# Fitting a nanobody to the helix and loop surface of UAS_00850

How do you cover a surface where oily side chains sit right beside polar ones? That is the problem posed by this site on UAS_00850, a UPF0223 protein from Enterococcus. Its loop and helix residues include leucines, methionines and aromatics, mixed with serine, threonine and acidic groups that are costly to bury without a hydrogen-bonding partner.

Target sequence: MQEYQYPLDLDWSTSEMVVVMKMWEVLEAANEEGVQVADFLQAYQKFKEVVPAIGEERRLGREFEKSSGYSLYHTVKAVKEQGTGRFKMGGETKKGRKK

Starting nanobody: QVQLVESGGGLVQAGGSLRLSCAVSGRTFDIFIYGWFRQAPGKEREFVAGIFVDLRSTYVADSAKGRFTISRDNAKNSVYLQMDSLKPEDTALYYCAALRRDPSSRPVKPENYDYWGQGTQVTVSS

In silico complex, binder last:
């Protein structure tokens, strides 16, 4: 059986869960094979519509980092600093898909 | 329709383990989430854990985090709840439930689930 450890909140609707899961997918891609900046920022914009409070965003980001090793905060910052094109964090892949 | 039948409940000492099973049959093509709920006497039914069919993701309520694991075996059409480090406060009737795909539904809300099993009793003695 495949296992994912994507952070979720049970108060979300199913459509909100799908939006947030897309955020985790592009975050993984940005830290692994790379991702288009536009696709990442679009997913992040939709994610912020579901998770507007920075405290909750930080909590979810730390939870994802525990399982993946990938930082939401640092990745978002780096993607925004690049601004366009294809982004890959650091060029290193540190994530273990879990368990 | 979908039918859900729980099994595996029983009496266990605190600190022990149980594995609940939920046998699933019927037309399951539009099921989005299989969930486990529990209801202790005098309390409302509460969400324990869920497995998302299309998203390959699971969730466990805070009260059970680190102790309970939900899993699914498609070949056996079954959903499982592995319960470890059991506490007396885990004593409850445990239900398997299935949520059909609906964009506006909230998975934590038992009233949104379309199909329910009859429940299996878990009793944890101190």
């Amino acid at each position: 059986m495949q296992e994912y450890q994507y952070p979720l909140d049970l108060d979300w609707s199913t459509s909100e869960m799908v939006v947030v899961m897309k955020m985790w997918e592009v975050l993984e891609a940005a830290n692994e094979e790379g991702v288009q900046v536009a696709d990442f920022l679009q997913a992040y914009q939709k994610f912020k519509e579901v998770v507007p409070a920075i405290g909750e965003e930080r909590r979810l980001g730390r939870e994802f980092e525990k399982s993946s090793g990938y930082s939401l905060y640092h990745t978002v910052k780096a993607v925004k600093e690049q601004g366009t094109g294809r982004f890959k964090m650091g060029g290193e892949t540190k994530k273990g898909r879990k368990k | 329709q979908v039918q859900l039948v729980e099994s595996g409940g029983g009496l266990v000492q605190a600190g022990g383990s149980l594995r609940l099973s939920c046998a699933v049959s019927g037309r399951t093509f539009d099921i989005f989430i299989y969930g486990w709920f529990r209801q202790a006497p005098g309390k409302e039914r509460e969400f324990v854990a869920g497995i998302f069919v299309d998203l390959r993701s699971t969730y466990v309520a805070d009260s059970a985090k680190g102790r309970f694991t939900i899993s699914r075996d498609n070949a056996k059409n079954s959903v499982y709840l592995q319960m470890d480090s059991l506490k007396p406060e885990d004593t409850a009737l445990y239900y398997c439930a299935a949520l059909r795909r609906d964009p506006s539904s909230r998975p934590v809300k038992p009233e949104n689930y379309d199909y329910w099993g009859q429940g299996t009793q878990v009793t944890v003695s101190s």

All structures and binding changes here are computed, and none comes from an experiment. Numbering runs sequentially along each chain, with no antibody scheme. Each step makes substitutions in the binder and is compared with the best design so far.

At the start, binder F47, F52, L55 and Y59 cover the nonpolar target residues L8, L10, M17, V18 and M21. Binder F32 rests on target T14, and the CDR3 backbone hydrogen bonds with target S13, T14 and S15.

## CDR2 and the surface around target M21

Step 1 combines L to I at position 55, L to E at position 99 and S to N at position 104, and computed binding goes down. Binder L55 originally lies against target V18 and M21, while the other two only graze the area around target T14. The variant cannot be placed reliably, so contacts do not reveal which substitution is responsible.

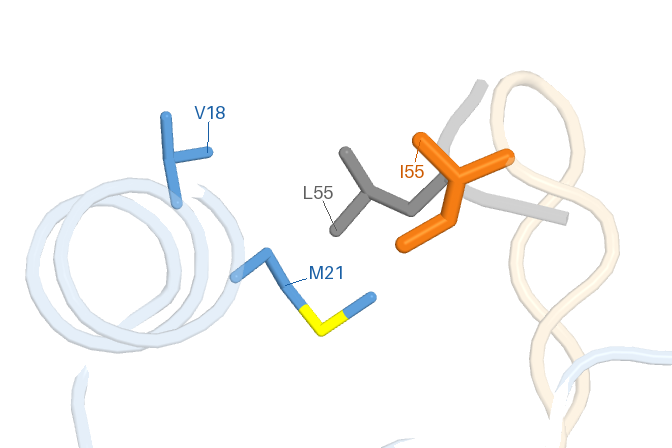
L to I at position 55 near target V18 and M21, overlaid on the earlier pose, with the old side chain gray, the new one orange and target residues blue. Only one of the repeated predictions is pictured each time, with dashes for its possible hydrogen bonds; the text follows the consensus of the predictions, so the two can differ.

Step 2, L to R at position 55, is computed to be unfavorable. A charged group plausibly suits target V18 and M21 less well than leucine does, though that is an inference, since the new pose is uncertain.

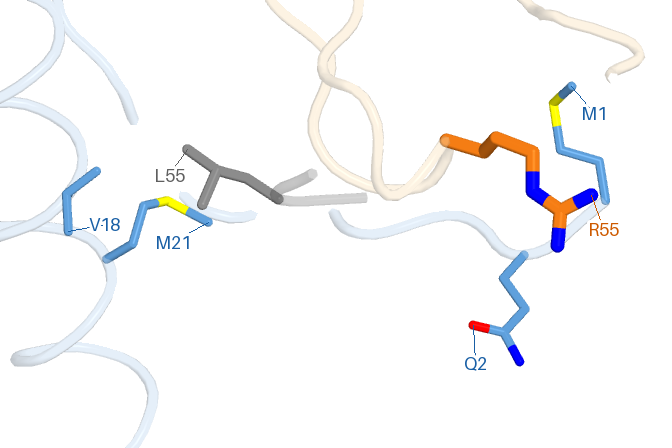
L to R at position 55, overlaid on the earlier pose beside target M1, Q2, V18 and M21.

In step 3, S to T at position 57 leaves predicted binding about the same. The serine only skims target Y4, Y6, L8 and M21. Threonine adds a methyl group, but there is no dependable pose to show where it goes, and the substitution is not kept.

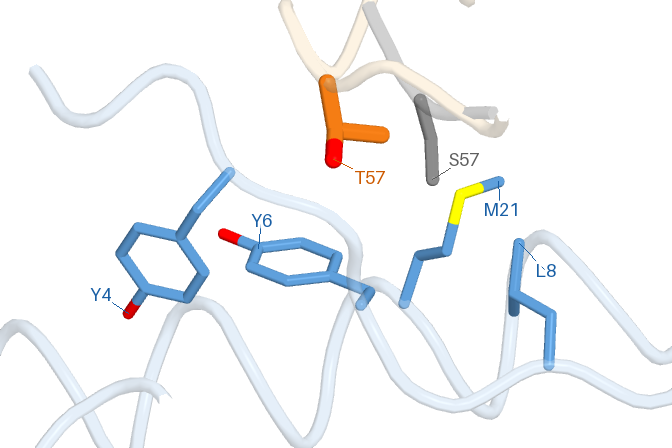
S to T at position 57 among target Y4, Y6, L8 and M21.

Step 4 tries S to H at position 57, and the predicted effect is neutral. Histidine offers a much larger side chain at this lightly engaged position, but its contacts remain unresolved. The starting nanobody is still the best design so far.

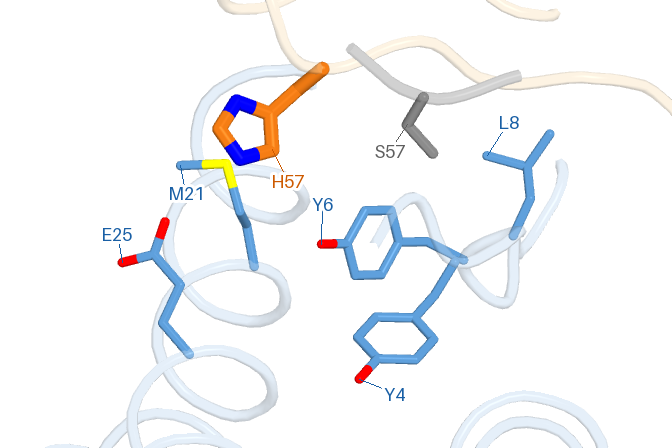
S to H at position 57 with target Y4, Y6, L8, M21 and E25.

## The leucine patch and the stretch around target T14

Step 5 changes Y to F at position 59, for a predicted gain. Both rings sit against target L8 and L10, so the likely benefit is removing a polar hydroxyl from nonpolar surroundings. Other contacts shift too: binder F32 reaches target V18, and binder F52 trades target L8 for M21. F59 is carried forward.

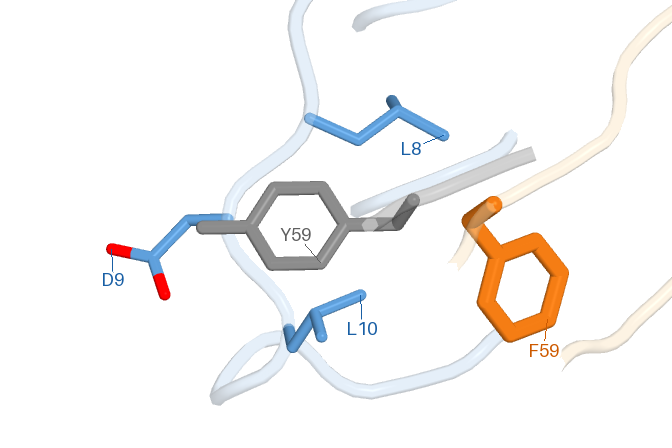
Y to F at position 59 beside target L8, D9 and L10.

Step 6 makes F to Y at position 52, F to G at position 59 and S to A at position 105, giving a poorer predicted binder. Glycine all but abandons target L8 and L10, while Y52 keeps target M17 and exchanges M21 for L8. Hydrogen bonds appear from the A105 backbone to target T14 and from binder S57 to the backbone of target Y6. Losing the ring at 59 may outweigh them, but the three substitutions are not separated here.

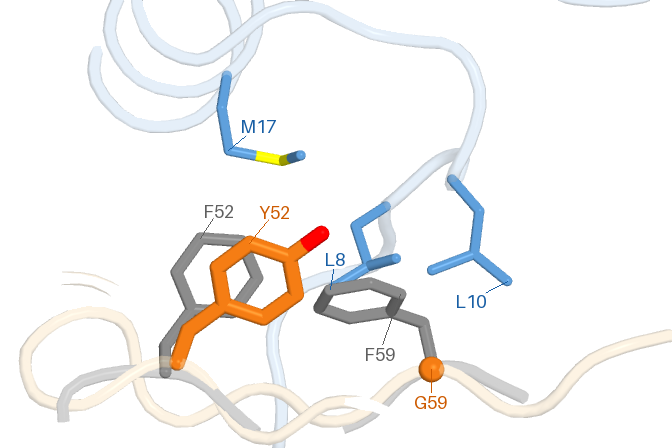
F to Y at position 52 and F to G at position 59 near target L8, L10 and M17, with the old binder overlaid on the new pose.

Step 7 brings T to S at position 58, P to V at position 103 and S to D at position 104, with little change in computed binding. S58 gains hydrogen bonds to the backbone of target Y4. V103 loses proline's backbone bonds to target S13 and S15, while D104 now bonds to target S13, T14 and S15. Binder F32 lets go of target T14 and V18 as binder F52 picks them up. The gains and losses may simply cancel, and none of these substitutions is retained.

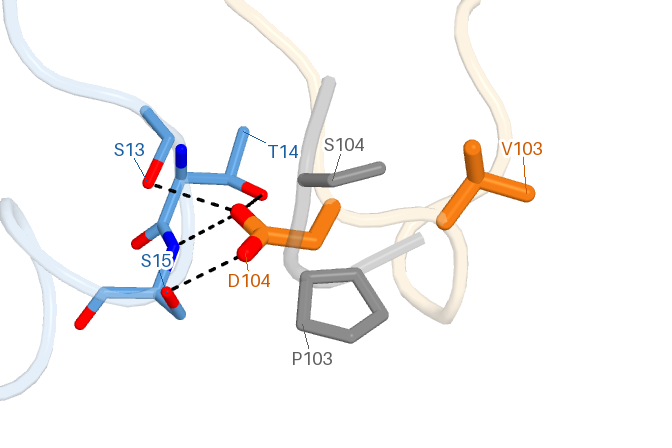
S to D at position 104 and P to V at position 103 alongside target S13, T14 and S15.

In step 8, F to I at position 52, F to V at position 59 and P to L at position 103 produce a predicted loss. I52 holds target M17 but not M21, and V59 still meets target L8 and L10. L103 keeps backbone bonds to target S15 but loses those to S13 and T14, and binder F32 leaves target T14 and V18. Smaller nonpolar side chains and a looser CDR3 could both contribute.

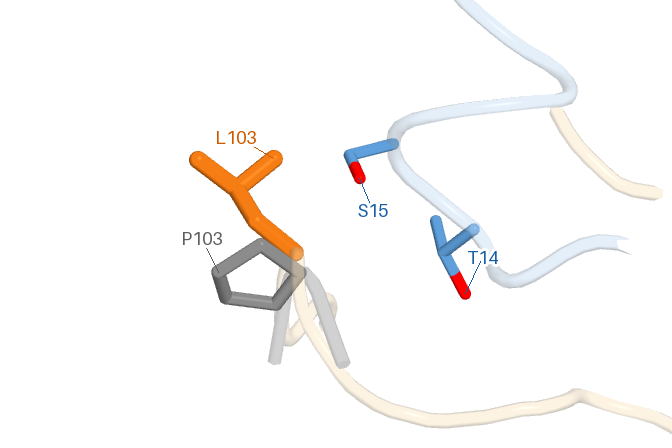
P to L at position 103 next to target T14 and S15.

Step 9 takes S to A at position 105 alone, and computed binding goes up. Either residue forms the same backbone-to-backbone hydrogen bond with target T14, so the contacts do not explain the difference. Alanine may favor the bound loop shape or avoid burying an unpaired hydroxyl. A105 joins F59 in the best design so far, and its presence in step 6 shows how a losing combination can conceal a useful substitution.

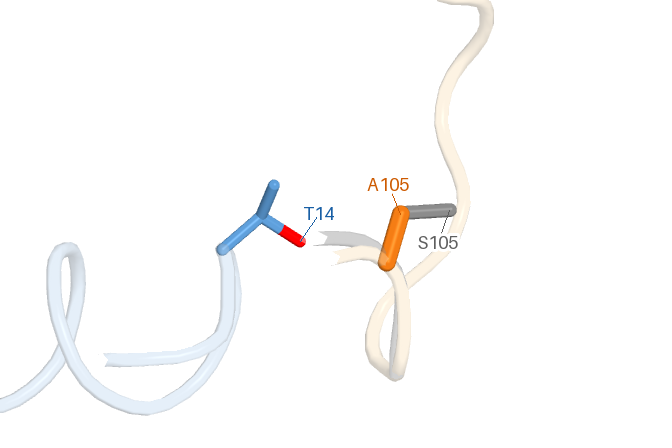
S to A at position 105 beside target T14.

Step 10, V to A at position 108, has essentially no predicted effect. The shorter side chain still reaches target L10, which suggests that valine's extra bulk adds little. V108 stays.

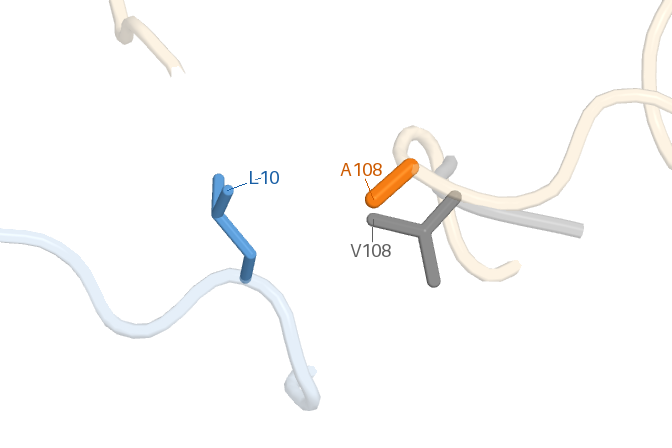
V to A at position 108 next to target L10.

Step 11 groups F to L at position 32, S to D at position 104 and V to L at position 108, and the predicted effect is negative. L32 retains target T14 but falls short of V18, while L108 stays on target L10. D104 only brushes target S13 and T14, without the hydrogen bonds it makes in step 7. The shorter reach at 32 is a reasonable suspect, though it is not tested alone.

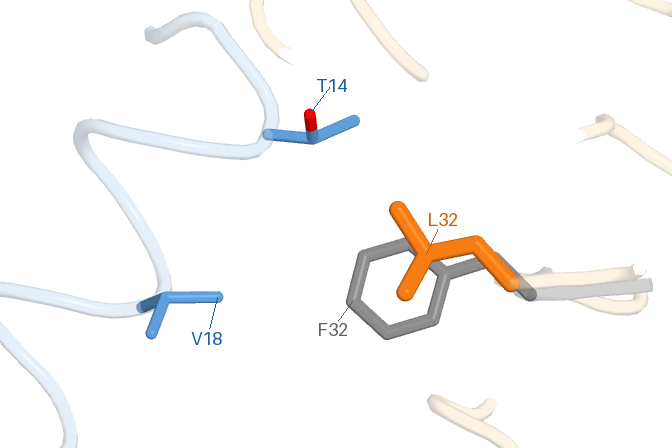
F to L at position 32 with target T14 and V18.

In step 12, the set of F to M at position 52, F to I at position 59 and R to K at position 106 is computed to be unfavorable. Yet M52 adds target L8 to M17 and M21, I59 adds target M17 to L8 and L10, and K106 settles against target D11. These contacts do not account for the loss. Perhaps flat, rigid rings fit this surface better than aliphatic chains do.

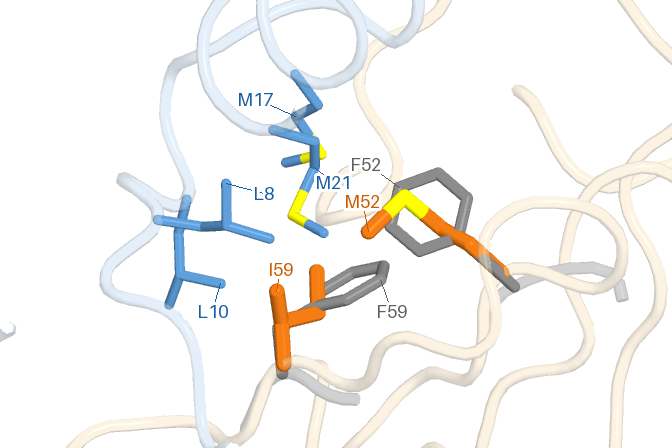
F to M at position 52 and F to I at position 59 among target L8, L10, M17 and M21.

## CDR2 and its neighboring loops

Step 13 tests L to I at position 55 by itself, and computed binding holds level. Both isomers rest on target M21, so branching seems to matter little, and leucine stays. This hints that the loss in step 1 involves the other substitutions, although the background has since changed.

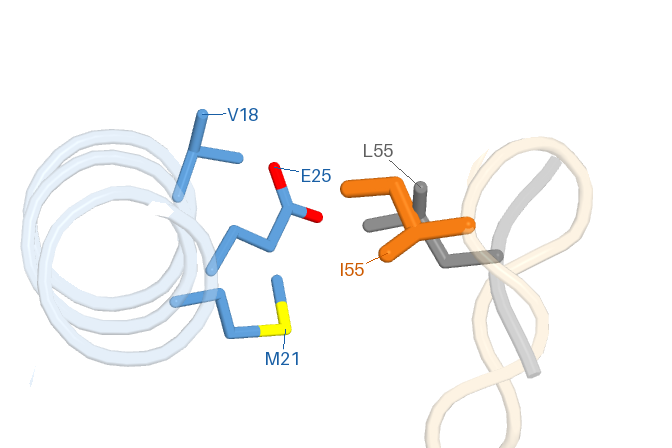
L to I at position 55 near target V18, M21 and E25.

Step 14 is F to H at position 59, and the predicted loss is large. Histidine still lies against target L8 and L10, and binder F52 even regains target L8. The likely problem is polarity, because imidazole nitrogens need hydrogen-bonding partners that leucine side chains cannot supply. The same reasoning fits phenylalanine's advantage over tyrosine.

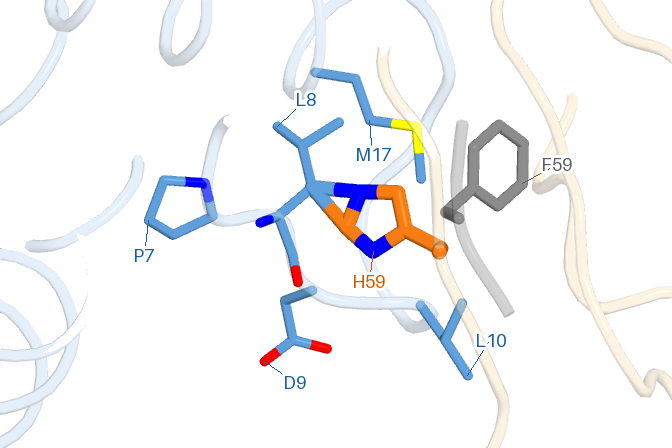
F to H at position 59 with target P7, L8, D9, L10 and M17.

Step 15 combines L to T at position 55, S to T at position 57 and R to I at position 106, yielding a better predicted binder. T55 preserves the contact with target M21. T57 nestles against target Y6 and M21, and I106 against target W12, where the old residues make only glancing contact. Added nonpolar packing is a plausible cause, but no single substitution can take the credit, and T57 alone is neutral in step 3. All three are carried forward.

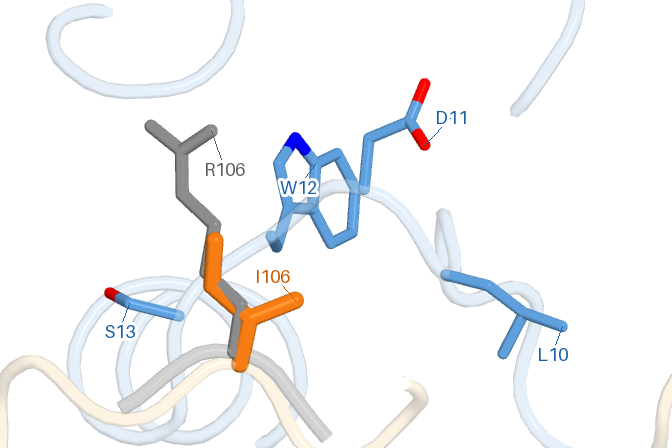
R to I at position 106 beside target L10, D11, W12 and S13.

With Y to M at position 34 in step 16, computed binding goes down. Neither residue has a consistent contact with the target. Elsewhere, binder T58 loses its hydrogen bond to target Q5, while binder R56 picks up target M1, E3 and Y4. The effect is presumably indirect, perhaps because the tyrosine supports the binding loops.

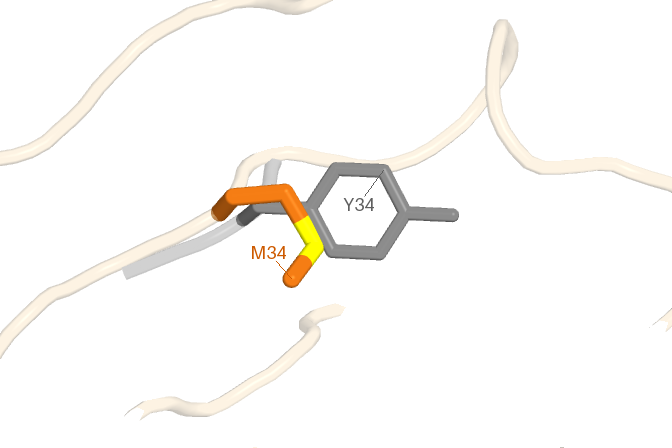
Y to M at position 34, with no target residue near enough to show.

Step 17 changes R to G at position 56, which is computed to be strongly unfavorable. The arginine has no persistent target contact in this design, and glycine merely grazes target E3, so local contacts offer no explanation. Farther away, binder F32 loses target T14 and V18 as binder I33 moves onto target T14. Glycine may loosen CDR2 and alter how the whole nanobody sits.

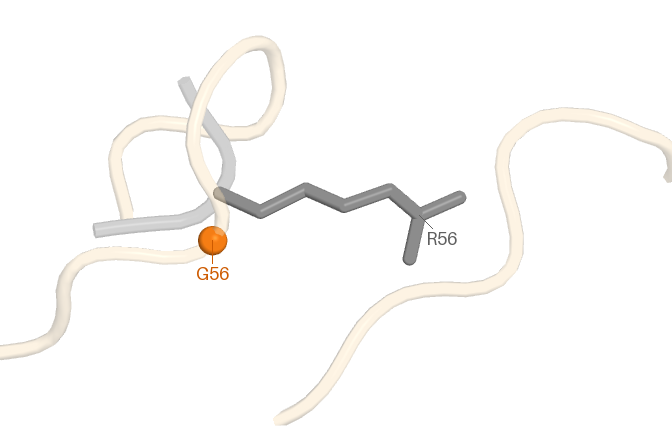
R to G at position 56, with no target residue within drawing range.

## The interface as a whole

The best design overall comes from step 15. It carries T55, T57, F59, A105 and I106 and is a far better predicted binder than the start, although confidence in its modelled interface is only moderate.

Final sequence: QVQLVESGGGLVQAGGSLRLSCAVSGRTFDIFIYGWFRQAPGKEREFVAGIFVDTRTTFVADSAKGRFTISRDNAKNSVYLQMDSLKPEDTALYYCAALRRDPSAIPVKPENYDYWGQGTQVTVSS

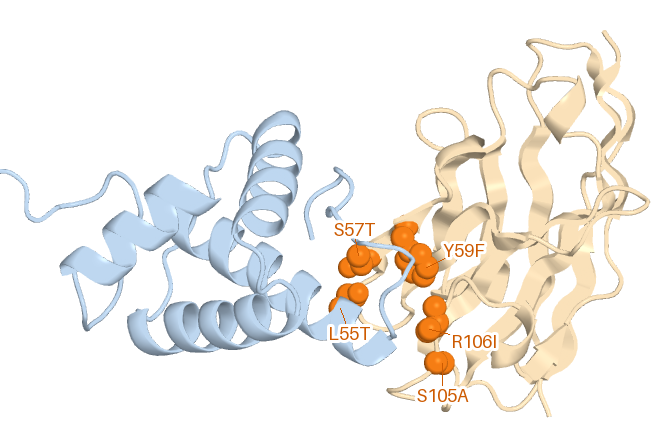
The final complex, with the target pale blue, the binder pale orange and side chains that differ from the start as orange spheres.

The predictions favor a nonpolar core built on phenylalanines: binder F32 on target T14 and V18, F52 on target M17 and M21, and F59 on target L10 and M17. The evidence is clearest at 59, since 32 and 52 change only in combinations. Binder F47 and V108 also cover target L10, with alanine tolerated at 108.

Around that core, the favored design uses the backbone of binder D102, P103 and A105 to hydrogen bond with target S13 to S15, with binder P107 packed alongside and alanine preferred to serine at 105. Compact, branched side chains suit the edges as a group: T55 and T57 by target M21, and I106 on target W12.

The predictions argue against a polar ring at 59, arginine at 55, and combinations that replace the core phenylalanines with aliphatic residues or glycine. They also favor keeping binder Y34 and R56, even though neither holds a steady contact with the target.